The target is an archaeal toxin of the PemK/MazF family, whose members typically cleave RNA as part of type II toxin-antitoxin systems. The site combines a patch of strands with two loop segments, one rich in glycine and one near the N-terminus. The binder is a nanobody, numbered sequentially along its chain rather than by an antibody scheme. All structures and binding effects here are computed estimates, and none has been tested experimentally.

Target sequence: MADEPAFERGHVIWHDGLFKTTARPWFVLSDDGHPFHGEEYLVAGVTTTQRPDAIELSETGWVVGGLPEPSYVSPWFVTTLKHADIDQGIGMVTDDLSATVCETVRTYLS

Starting nanobody, the initial lead: QVQLVESGGGLVQAGGSLRLSCAASGSIANADILGWYRQAPGKQRELVAAIYRLGYIKYADSVKGRFTLSRDNAKNTVYLQMNSLKPEDTAVYYCNVFNRKAYWGQGTQVTVSS

Computed backbone of the complex, before any changes:
Amino acid sequence: MADEPAFERGHVIWHDGLFKTTARPWFVLSDDGHPFHGEEYLVAGVTTTQRPDAIELSETGWVVGGLPEPSYVSPWFVTTLKHADIDQGIGMVTDDLSATVCETVRTYLS
Amino acid sequence: QVQLVESGGGLVQAGGSLRLSCAASGSIANADILGWYRQAPGKQRELVAAIYRLGYIKYADSVKGRFTLSRDNAKNTVYLQMNSLKPEDTAVYYCNVFNRKAYWGQGTQVTVSS
């Protein structure tokens, strides 16, 4: 295994091939509490479509990085991605924005 | 650990140009993001320009067409060419390298007088 650090909750990453021929961003929901952290991640999809209950990745919400267009986390669109399938990191968001995303995902599971 | 040292800042009149350089202590070839941020007194740090490993370059709307981000992987150096400078561009400019963790330089002051 490479010595690279794992992706962390609040990171946004690129992965192509799940649903489209172009790259799609994903928001990392899981952290080092995941039993396979560093190898697999729970993620929520990111799109440019503003829908009710989607969470805006506002300009002030990024600590580092960003996306080319206004983008929104779809907290109902959750899956697992393997580390080996992630093409690159796009950035990371503030702890407050991360908490909002994760809290919203929880509301769909309880 | 990656150390970043910015240079090229200074005082310039509106309409002028400056070229910022950021020398990294280690390889930048495979970093996820290389970029420049700026912070004016009393304001939040904001993105100026970032280049992603896969080739996409993002500019803040306020600098598009005036600023150009580039890099030289052989020299582990990131550049920001700033043309048509305005007083509102006055800020401390920080170099950033992101590879799972964010590394920041100490910053270089850019002051644009009218």
């Amino acid at each position: 295994m490479a010595d690279e650090p794992a992706f962390e909750r609040g990171h946004v990453i690129w992965h192509d091939g799940l649903f489209k021929t172009t790259a799609r961003p994903w928001f990392v929901l899981s952290d080092d509490g995941h039993p396979f952290h560093g190898e697999e991640y729970l993620v929520a999809g990111v799109t440019t479509t503003q829908r009710p209950d989607a969470i805006e990745l506002s300009e002030t919400g990024w600590v580092v990085g960003g996306l080319p267009e206004p983008s929104y986390v779809s907290p109902w669109f959750v899956t697992t991605l393997k580390h080996a399938d992630i093409d690159q990191g796009i950035g990371m968001v503030t702890d407050d924005l991360s908490a909002t995303v994760c809290e919203t995902v929880r509301t769909y599971l309880s | 650990q990656v150390q970043l040292v910015e240079s090229g800042g200074g005082l310039v009149q509106a309409g002028g140009s400056l070229r910022l350089s950021c020398a990294a202590s280690g390889s930048i070839a495979n970093a996820d993001i290389l970029g420049w941020y700026r912070q004016a007194p009393g304001k939040q740090r904001e993105l100026v320009a970032a280049i992603y490993r896969l080739g996409y370059i993002k500019y803040a709307d306020s600098v598009k067409g005036r600023f150009t981000l580039s890099r030289d992987n052989a020299k582990n150096t990131v550049y920001l060419q700033m043309n048509s400078l305005k007083p509102e561009d006055t800020a401390v400019y920080y170099c950033n390298v992101f590879n799972r963790k964010a590394y920041w330089g100490q910053g270089t002051q850019v002051t644009v007088s009218s």

The first step substitutes F to Y at position 98, in the binder's CDR3, where the phenylalanine rests against the target's H11, V64, G91 and M92. The predicted effect is negative, so the current lead stays. The variant has no reliable modeled pose, which leaves the cause uncertain.

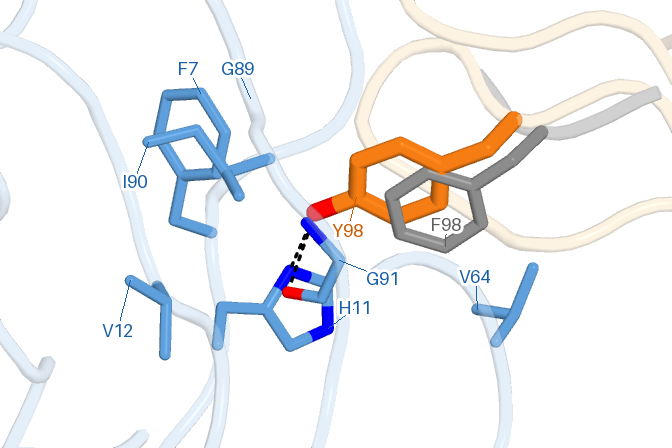
F to Y at position 98 near the target's H11, V64 and G91, with the old side chain gray, the new one orange and target residues blue. These views use one predicted model apiece and draw its polar contacts as dashes; only those that persist from model to model count as bonds in the text.

Next comes D to G at position 32, in CDR1. The aspartate lies against the target's Q88 and G89 and hydrogen-bonds to the G89 backbone. Computed binding goes down sharply, and the substitution is dropped. Again the pose is uncertain, but glycine plausibly removes an anchor while loosening the loop.

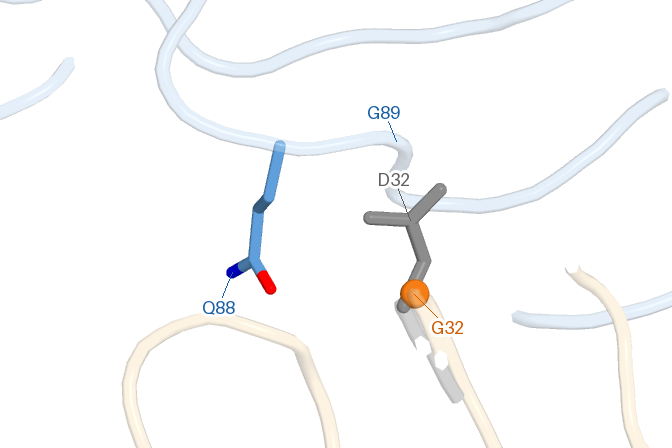
D to G at position 32, overlaid on the earlier design's pose, with the target's Q88 and G89.

In CDR2, the next step makes Y to W at position 52. The tyrosine touches the target's I90 and hydrogen-bonds to the backbone of G66. This is predicted to improve binding, and the variant becomes the current lead. Tryptophan covers the target's G65, G66 and I90 and bonds to the I90 backbone instead. Glycines leave the main chain exposed, which probably suits a broad, flat ring.

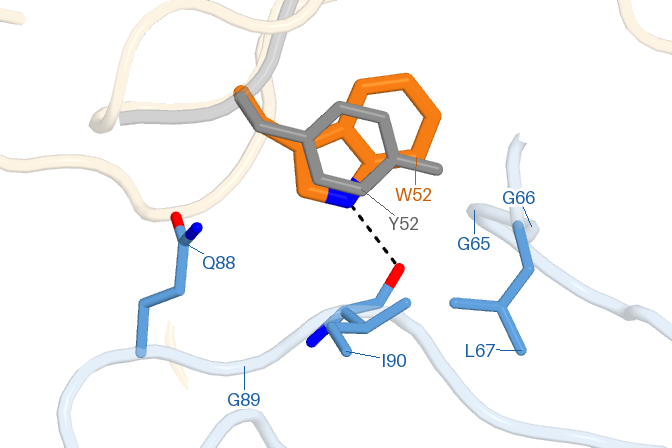
Y to W at position 52, with the target's G65, G66 and I90.

Two residues along is L to I at position 54, where leucine leans on the target's Q88. The variant scores below the current lead and is set aside. Isoleucine only grazes Q88. The binder's F98 gains the target's G89, but its W52 loses packing on I90, and its R53 and R100 each lose a hydrogen bond. Branching next to the backbone may disturb how CDR2 sits.

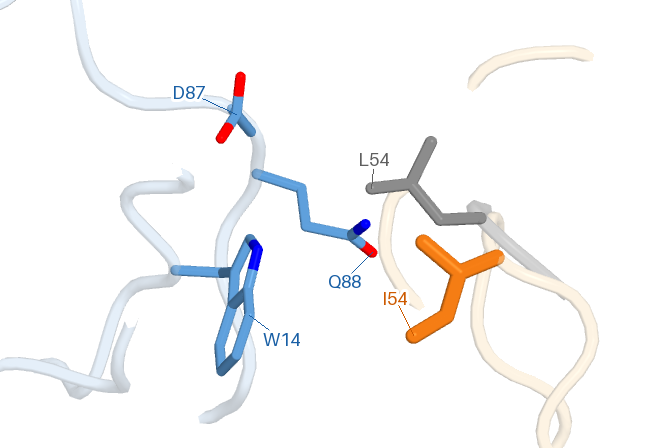
L to I at position 54, with the target's W14, D87 and Q88.

F to Y at position 98 now returns, with the binder's W52 in place and the phenylalanine still touching the target's H11, V64, G91 and M92. The result is a predicted loss, leaving the lead unchanged. Tyrosine keeps those partners, adds G89 and hydrogen-bonds to H11, so the contacts do not explain the decline.

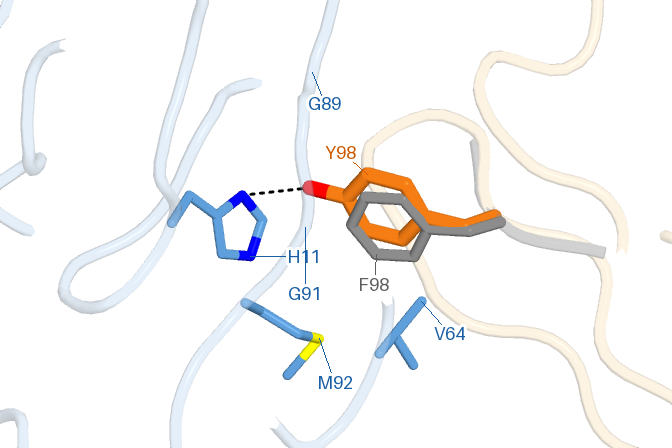
F to Y at position 98, with the target's H11, V64, G89, G91 and M92.

The following step combines Y to F at position 56, F to Y at position 98 and R to V at position 100. On the target, the old tyrosine touches P68, and the phenylalanine sits as before. The arginine forms a salt bridge with E4, bonds to the P5 backbone and lies against P5 and F7. Computed binding goes up, and all three substitutions enter the lead.

The binder's F56 now reaches the target's L67 as well as P68. Its Y98 bonds to H11 and covers V64, G89 and G91, while its V100 trades polar links for packing on P5, A6 and F7. Nonpolar side chains may suit these proline-containing patches, although no single substitution can take the credit.

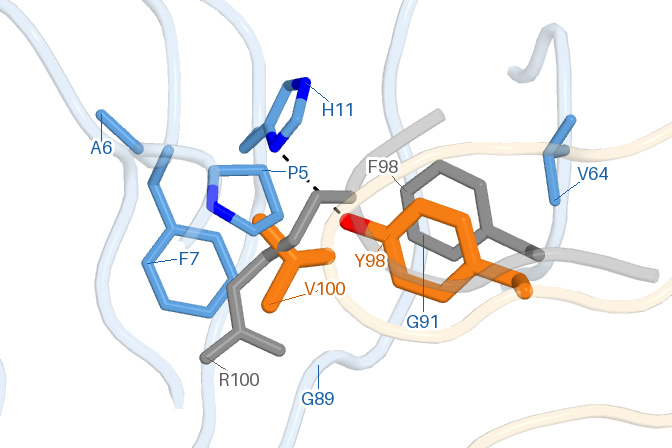
F to Y at position 98 and R to V at position 100, with the target's P5, F7, H11 and V64.

Back in CDR1, the step is I to M at position 33, whose isoleucine contacts the target's I90. It brings a predicted gain and is carried forward. Methionine lies on the target's G65 instead. The binder's Y98 takes up contact with I90 and swaps its hydrogen bond from H11 to the G91 backbone, while V100 loses the target's A6. A flexible, unbranched chain may let the neighboring ring settle more comfortably.

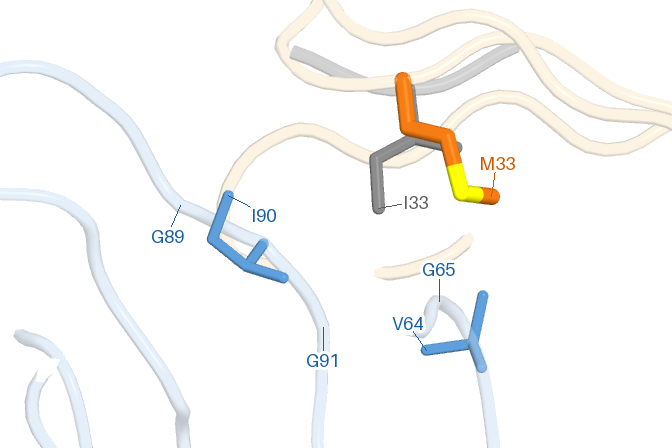
I to M at position 33, with the target's G65, I90 and G91.

In CDR3, A to P at position 102 replaces an alanine that only brushes the target's V64. Computed binding is essentially unchanged, and the lead keeps alanine. Proline packs against the target's V64 and M92, but that added contact apparently brings little net benefit.

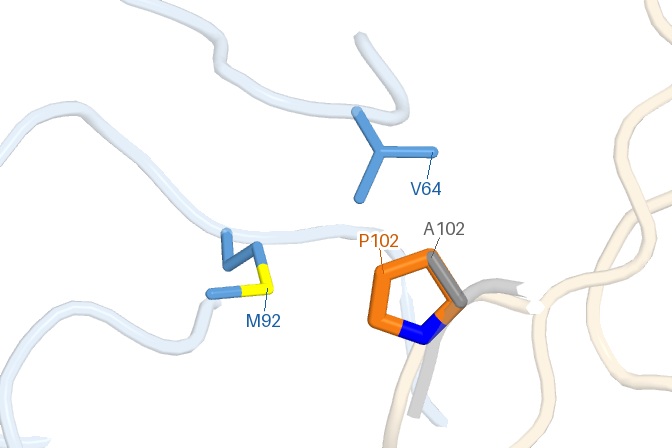
A to P at position 102, with the target's V64 and M92.

Three substitutions follow together: F to M at position 56, K to Y at position 58 and N to L at position 96. In the current lead, the phenylalanine covers the target's L67, P68 and I90. The lysine pairs with E59 and bonds to the L67 backbone, and the asparagine skims V64. The set is predicted to impair binding and is discarded.

Methionine retains only P68, tyrosine finds no stable partner, and leucine still hardly reaches V64. The binder's Y37 and Y98 also lose the target's V64 and I90, respectively. The missing salt bridge and reduced packing could both contribute.

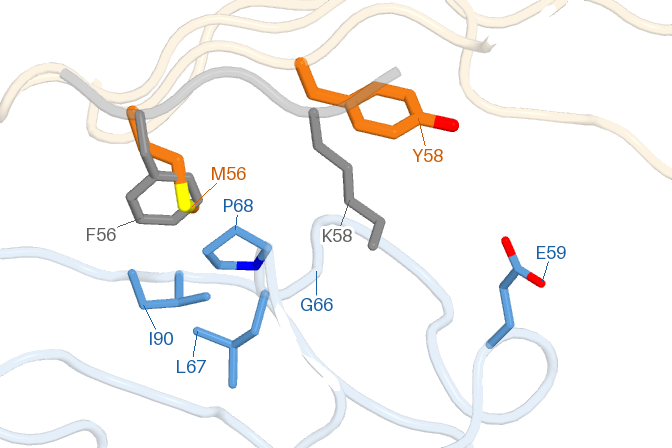
F to M at position 56 and K to Y at position 58, with the target's E59, L67, P68 and I90.

The next step is N to E at position 96 alone, again replacing the asparagine at the fringe of the target's V64. The predicted effect is strongly negative, so asparagine stays. Glutamate makes just as little contact, and the binder's framework residue Y37 comes off V64. An unpaired charge beside this nonpolar patch may be costly to shield from water.

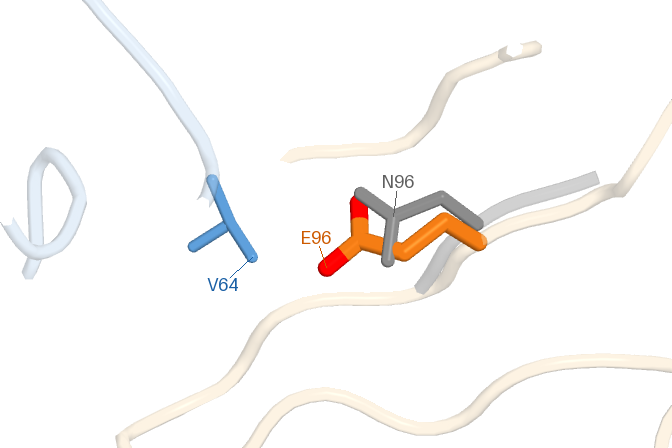
N to E at position 96, with the target's V64.

K to H at position 58 changes the lysine that links to the target's E59 and L67 backbone. This variant scores far below the current lead and is not kept. Histidine holds no lasting contact, and the binder's F56 loses L67. Shorter and mostly uncharged, histidine probably cannot supply lysine's reach or positive charge, and the earlier tyrosine also lacked that charge.

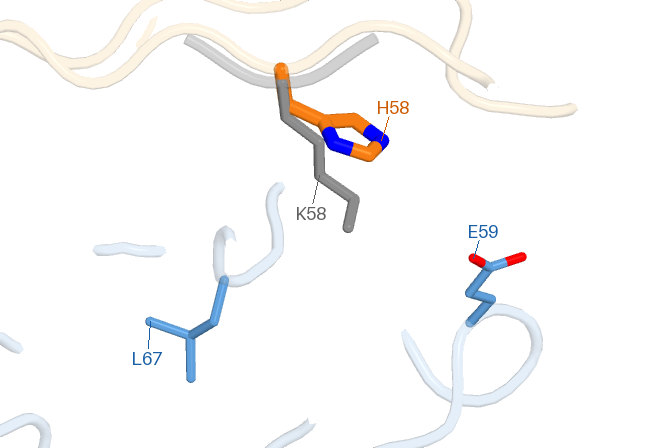
K to H at position 58, with the target's E59 and L67.

Then comes L to N at position 54. By now the leucine touches the target's W14 and Q88, and its backbone bonds to Q88. The predicted effect is neutral, and leucine remains. Asparagine preserves both Q88 interactions, while the binder's F56 picks up W14. Like leucine, and unlike isoleucine, asparagine branches one carbon away from the backbone attachment, so shape may matter more here than hydrophobicity.

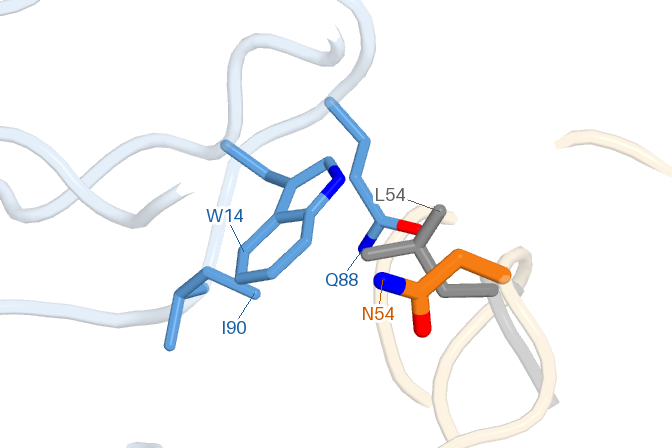
L to N at position 54, with the target's W14, Q88 and I90.

Next door, R to M at position 53 replaces an arginine that rests on the target's Q88 and bonds to the D87 backbone. Computed binding goes down, so arginine is retained. Methionine keeps the packing but has no side-chain donor, and the lost hydrogen bond is the likely cost.

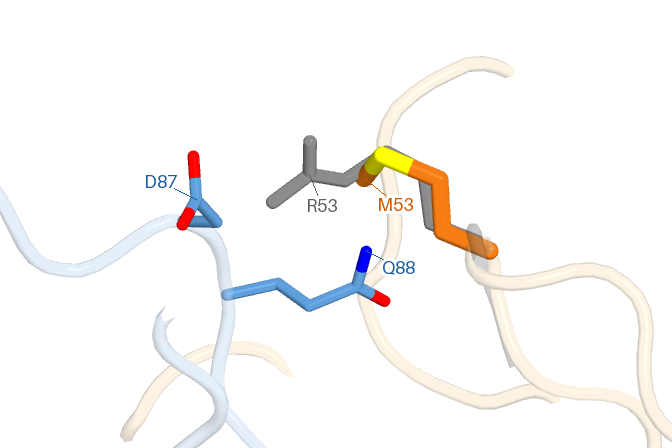
R to M at position 53, with the target's D87 and Q88.

Another step joins M to F at position 33, L to R at position 54 and N to E at position 96. The old residues respectively touch the target's G65, lie on W14 and Q88, and graze V64. The outcome is a large predicted loss, and none is adopted.

Phenylalanine spreads over the target's V64, G65 and G89 through G91, arginine keeps leucine's contacts, and glutamate presses on V64. The binder's Y98 loses I90 and G91 and bonds to H11 again, suggesting crowding by the new ring. However, the glutamate was strongly unfavorable alone and could account for much of the drop.

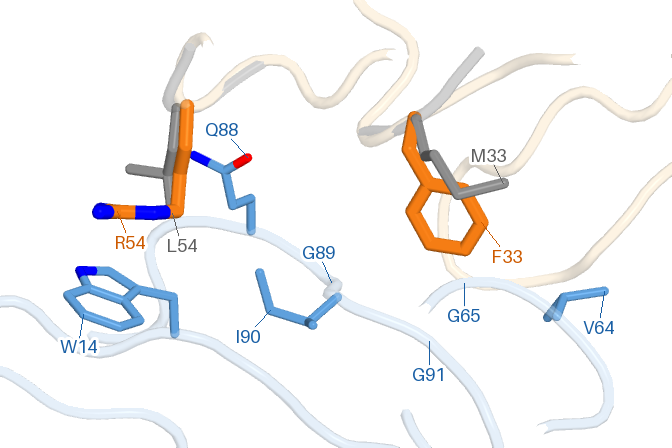
M to F at position 33 and L to R at position 54, with the target's W14, G65, Q88 and I90.

The next combination is M to I at position 33, W to F at position 52 and Y to F at position 98. On the target, methionine touches G65, while tryptophan covers G65, G66 and I90 and bonds to the I90 backbone. Tyrosine spans V64 and G89 through G91, bonding to the G91 backbone. Together the substitutions are predicted to impair binding, and the lead stands.

Isoleucine returns to I90, while both phenylalanines lack I90 contact and their predecessors' hydrogen bonds. New contacts from the binder's L54 to the target's I90 and V100 to H11 apparently do not compensate.

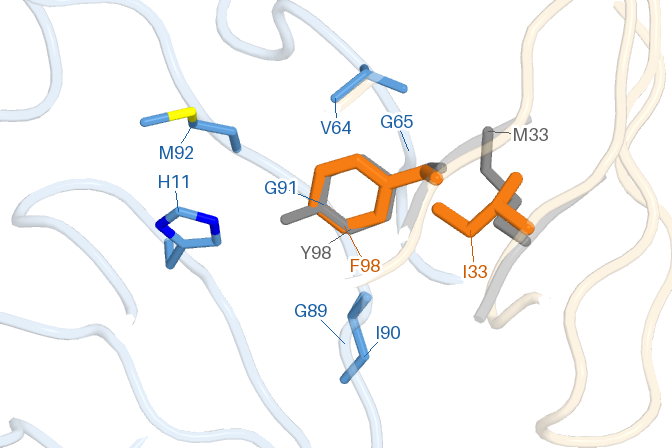
Y to F at position 98 and M to I at position 33, with the target's V64, G65, I90 and G91.

Y to F at position 98 is then made alone, removing the hydroxyl from the ring that spans the target's V64 and G89 through G91. It scores about level with the current lead, which keeps tyrosine. All the packing survives. The bond to G91 disappears, and the binder's V100 gains a backbone bond to the target's H11. The hydroxyl therefore seems dispensable, pointing to positions 33 and 52 for the preceding loss.

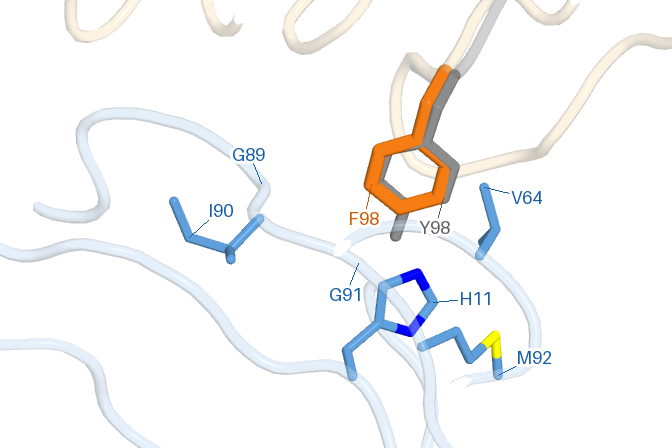
Y to F at position 98, with the target's V64, G89, I90 and G91.

Y to S at position 98 replaces that same tyrosine, lying across the same target residues, with a small polar side chain. The predicted effect is negative, and it is not carried forward. Serine scarcely reaches the target's V64, and the binder's F56 loses L67, although V100 again bonds to H11. Comparison with phenylalanine suggests that the ring's surface is what counts.

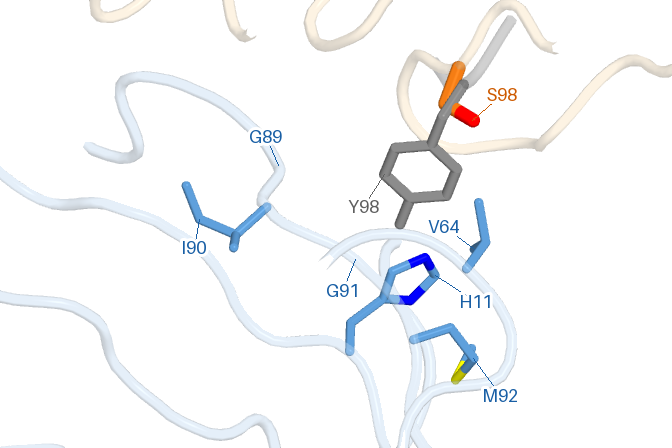
Y to S at position 98, with the target's V64, G89, I90 and G91.

A further step brings M to W at position 33, W to P at position 52 and A to M at position 102. The old methionine touches the target's G65, the tryptophan covers G65, G66 and I90, and the alanine brushes V64. Computed binding falls steeply, and the lead is unchanged.

The new tryptophan touches G65 and the new methionine reaches V63, V64 and M92, but proline has no persistent contact. Among other shifts, the binder's Y37 and R53 lose their bonds to the target's backbone. Removing the ring at position 52 is a plausible cause, though it is not isolated here.

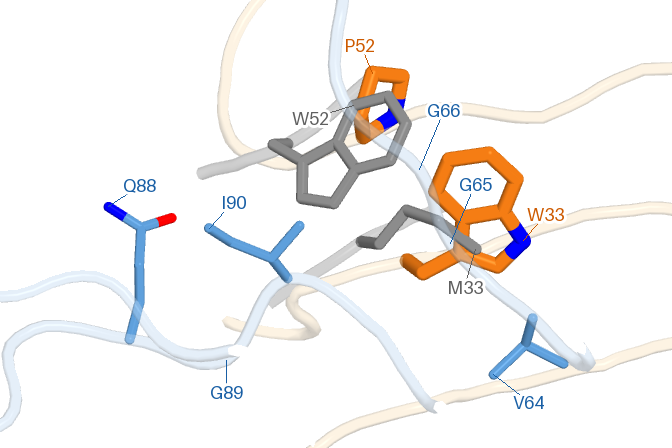
W to P at position 52 and M to W at position 33, with the target's G65, G66 and I90.

M to L at position 33 exchanges the methionine on the target's G65 for a branched residue of similar size. It gives a large predicted loss, so methionine stays. Leucine contacts V64 instead. The binder's Y98 leaves the target's I90 and bonds to H11, and F56 loses L67. As with isoleucine, branching may fit this space poorly.

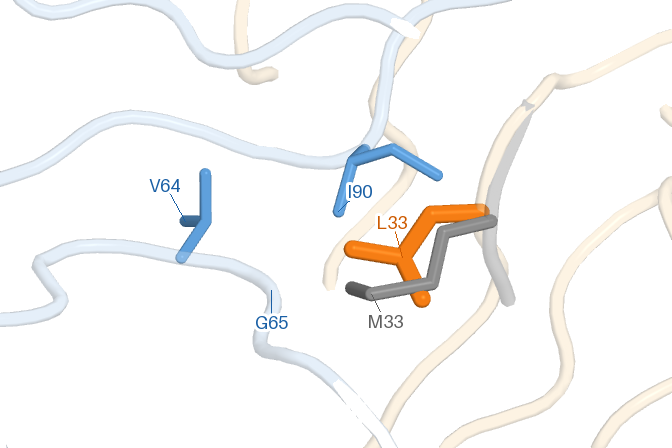
M to L at position 33, with the target's V64, G65 and I90.

The best design overall carries I to M at position 33, Y to W at position 52, Y to F at position 56, F to Y at position 98 and R to V at position 100. Its predicted binding is far better than the starting nanobody's, and its interface is modeled with confidence.

Final sequence: QVQLVESGGGLVQAGGSLRLSCAASGSIANADMLGWYRQAPGKQRELVAAIWRLGFIKYADSVKGRFTLSRDNAKNTVYLQMNSLKPEDTAVYYCNVYNVKAYWGQGTQVTVSS

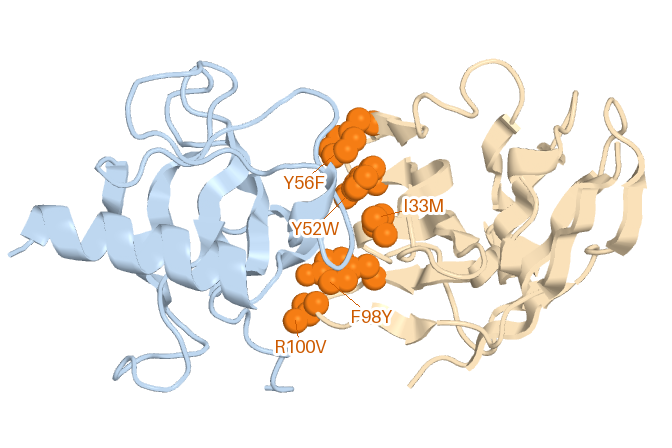
The final complex, with the target pale blue, the binder pale orange and side chains that differ from the start as orange spheres.

The predictions favor a binder that covers the target's V64 through P68 and Q88 through G91 with well-fitted nonpolar side chains. That means tryptophan at binder position 52, flexible methionine at 33, and tyrosine or phenylalanine at 98, with the framework's Y37 resting on the target's V64. The binder's F56 and V100 extend this coverage, though they were favored only as part of a group.

Around that core, the predictions favor polar anchors: the binder's D32 and R53 bonding to the target's backbone, and its K58 pairing with the target's E59. Binder position 54 accepts leucine or asparagine. They disfavor removing those anchors, losing the ring at 98, and placing isoleucine at 54, leucine at 33 or glutamate at 96. Extra contact alone, as at position 102, does not ensure a predicted gain.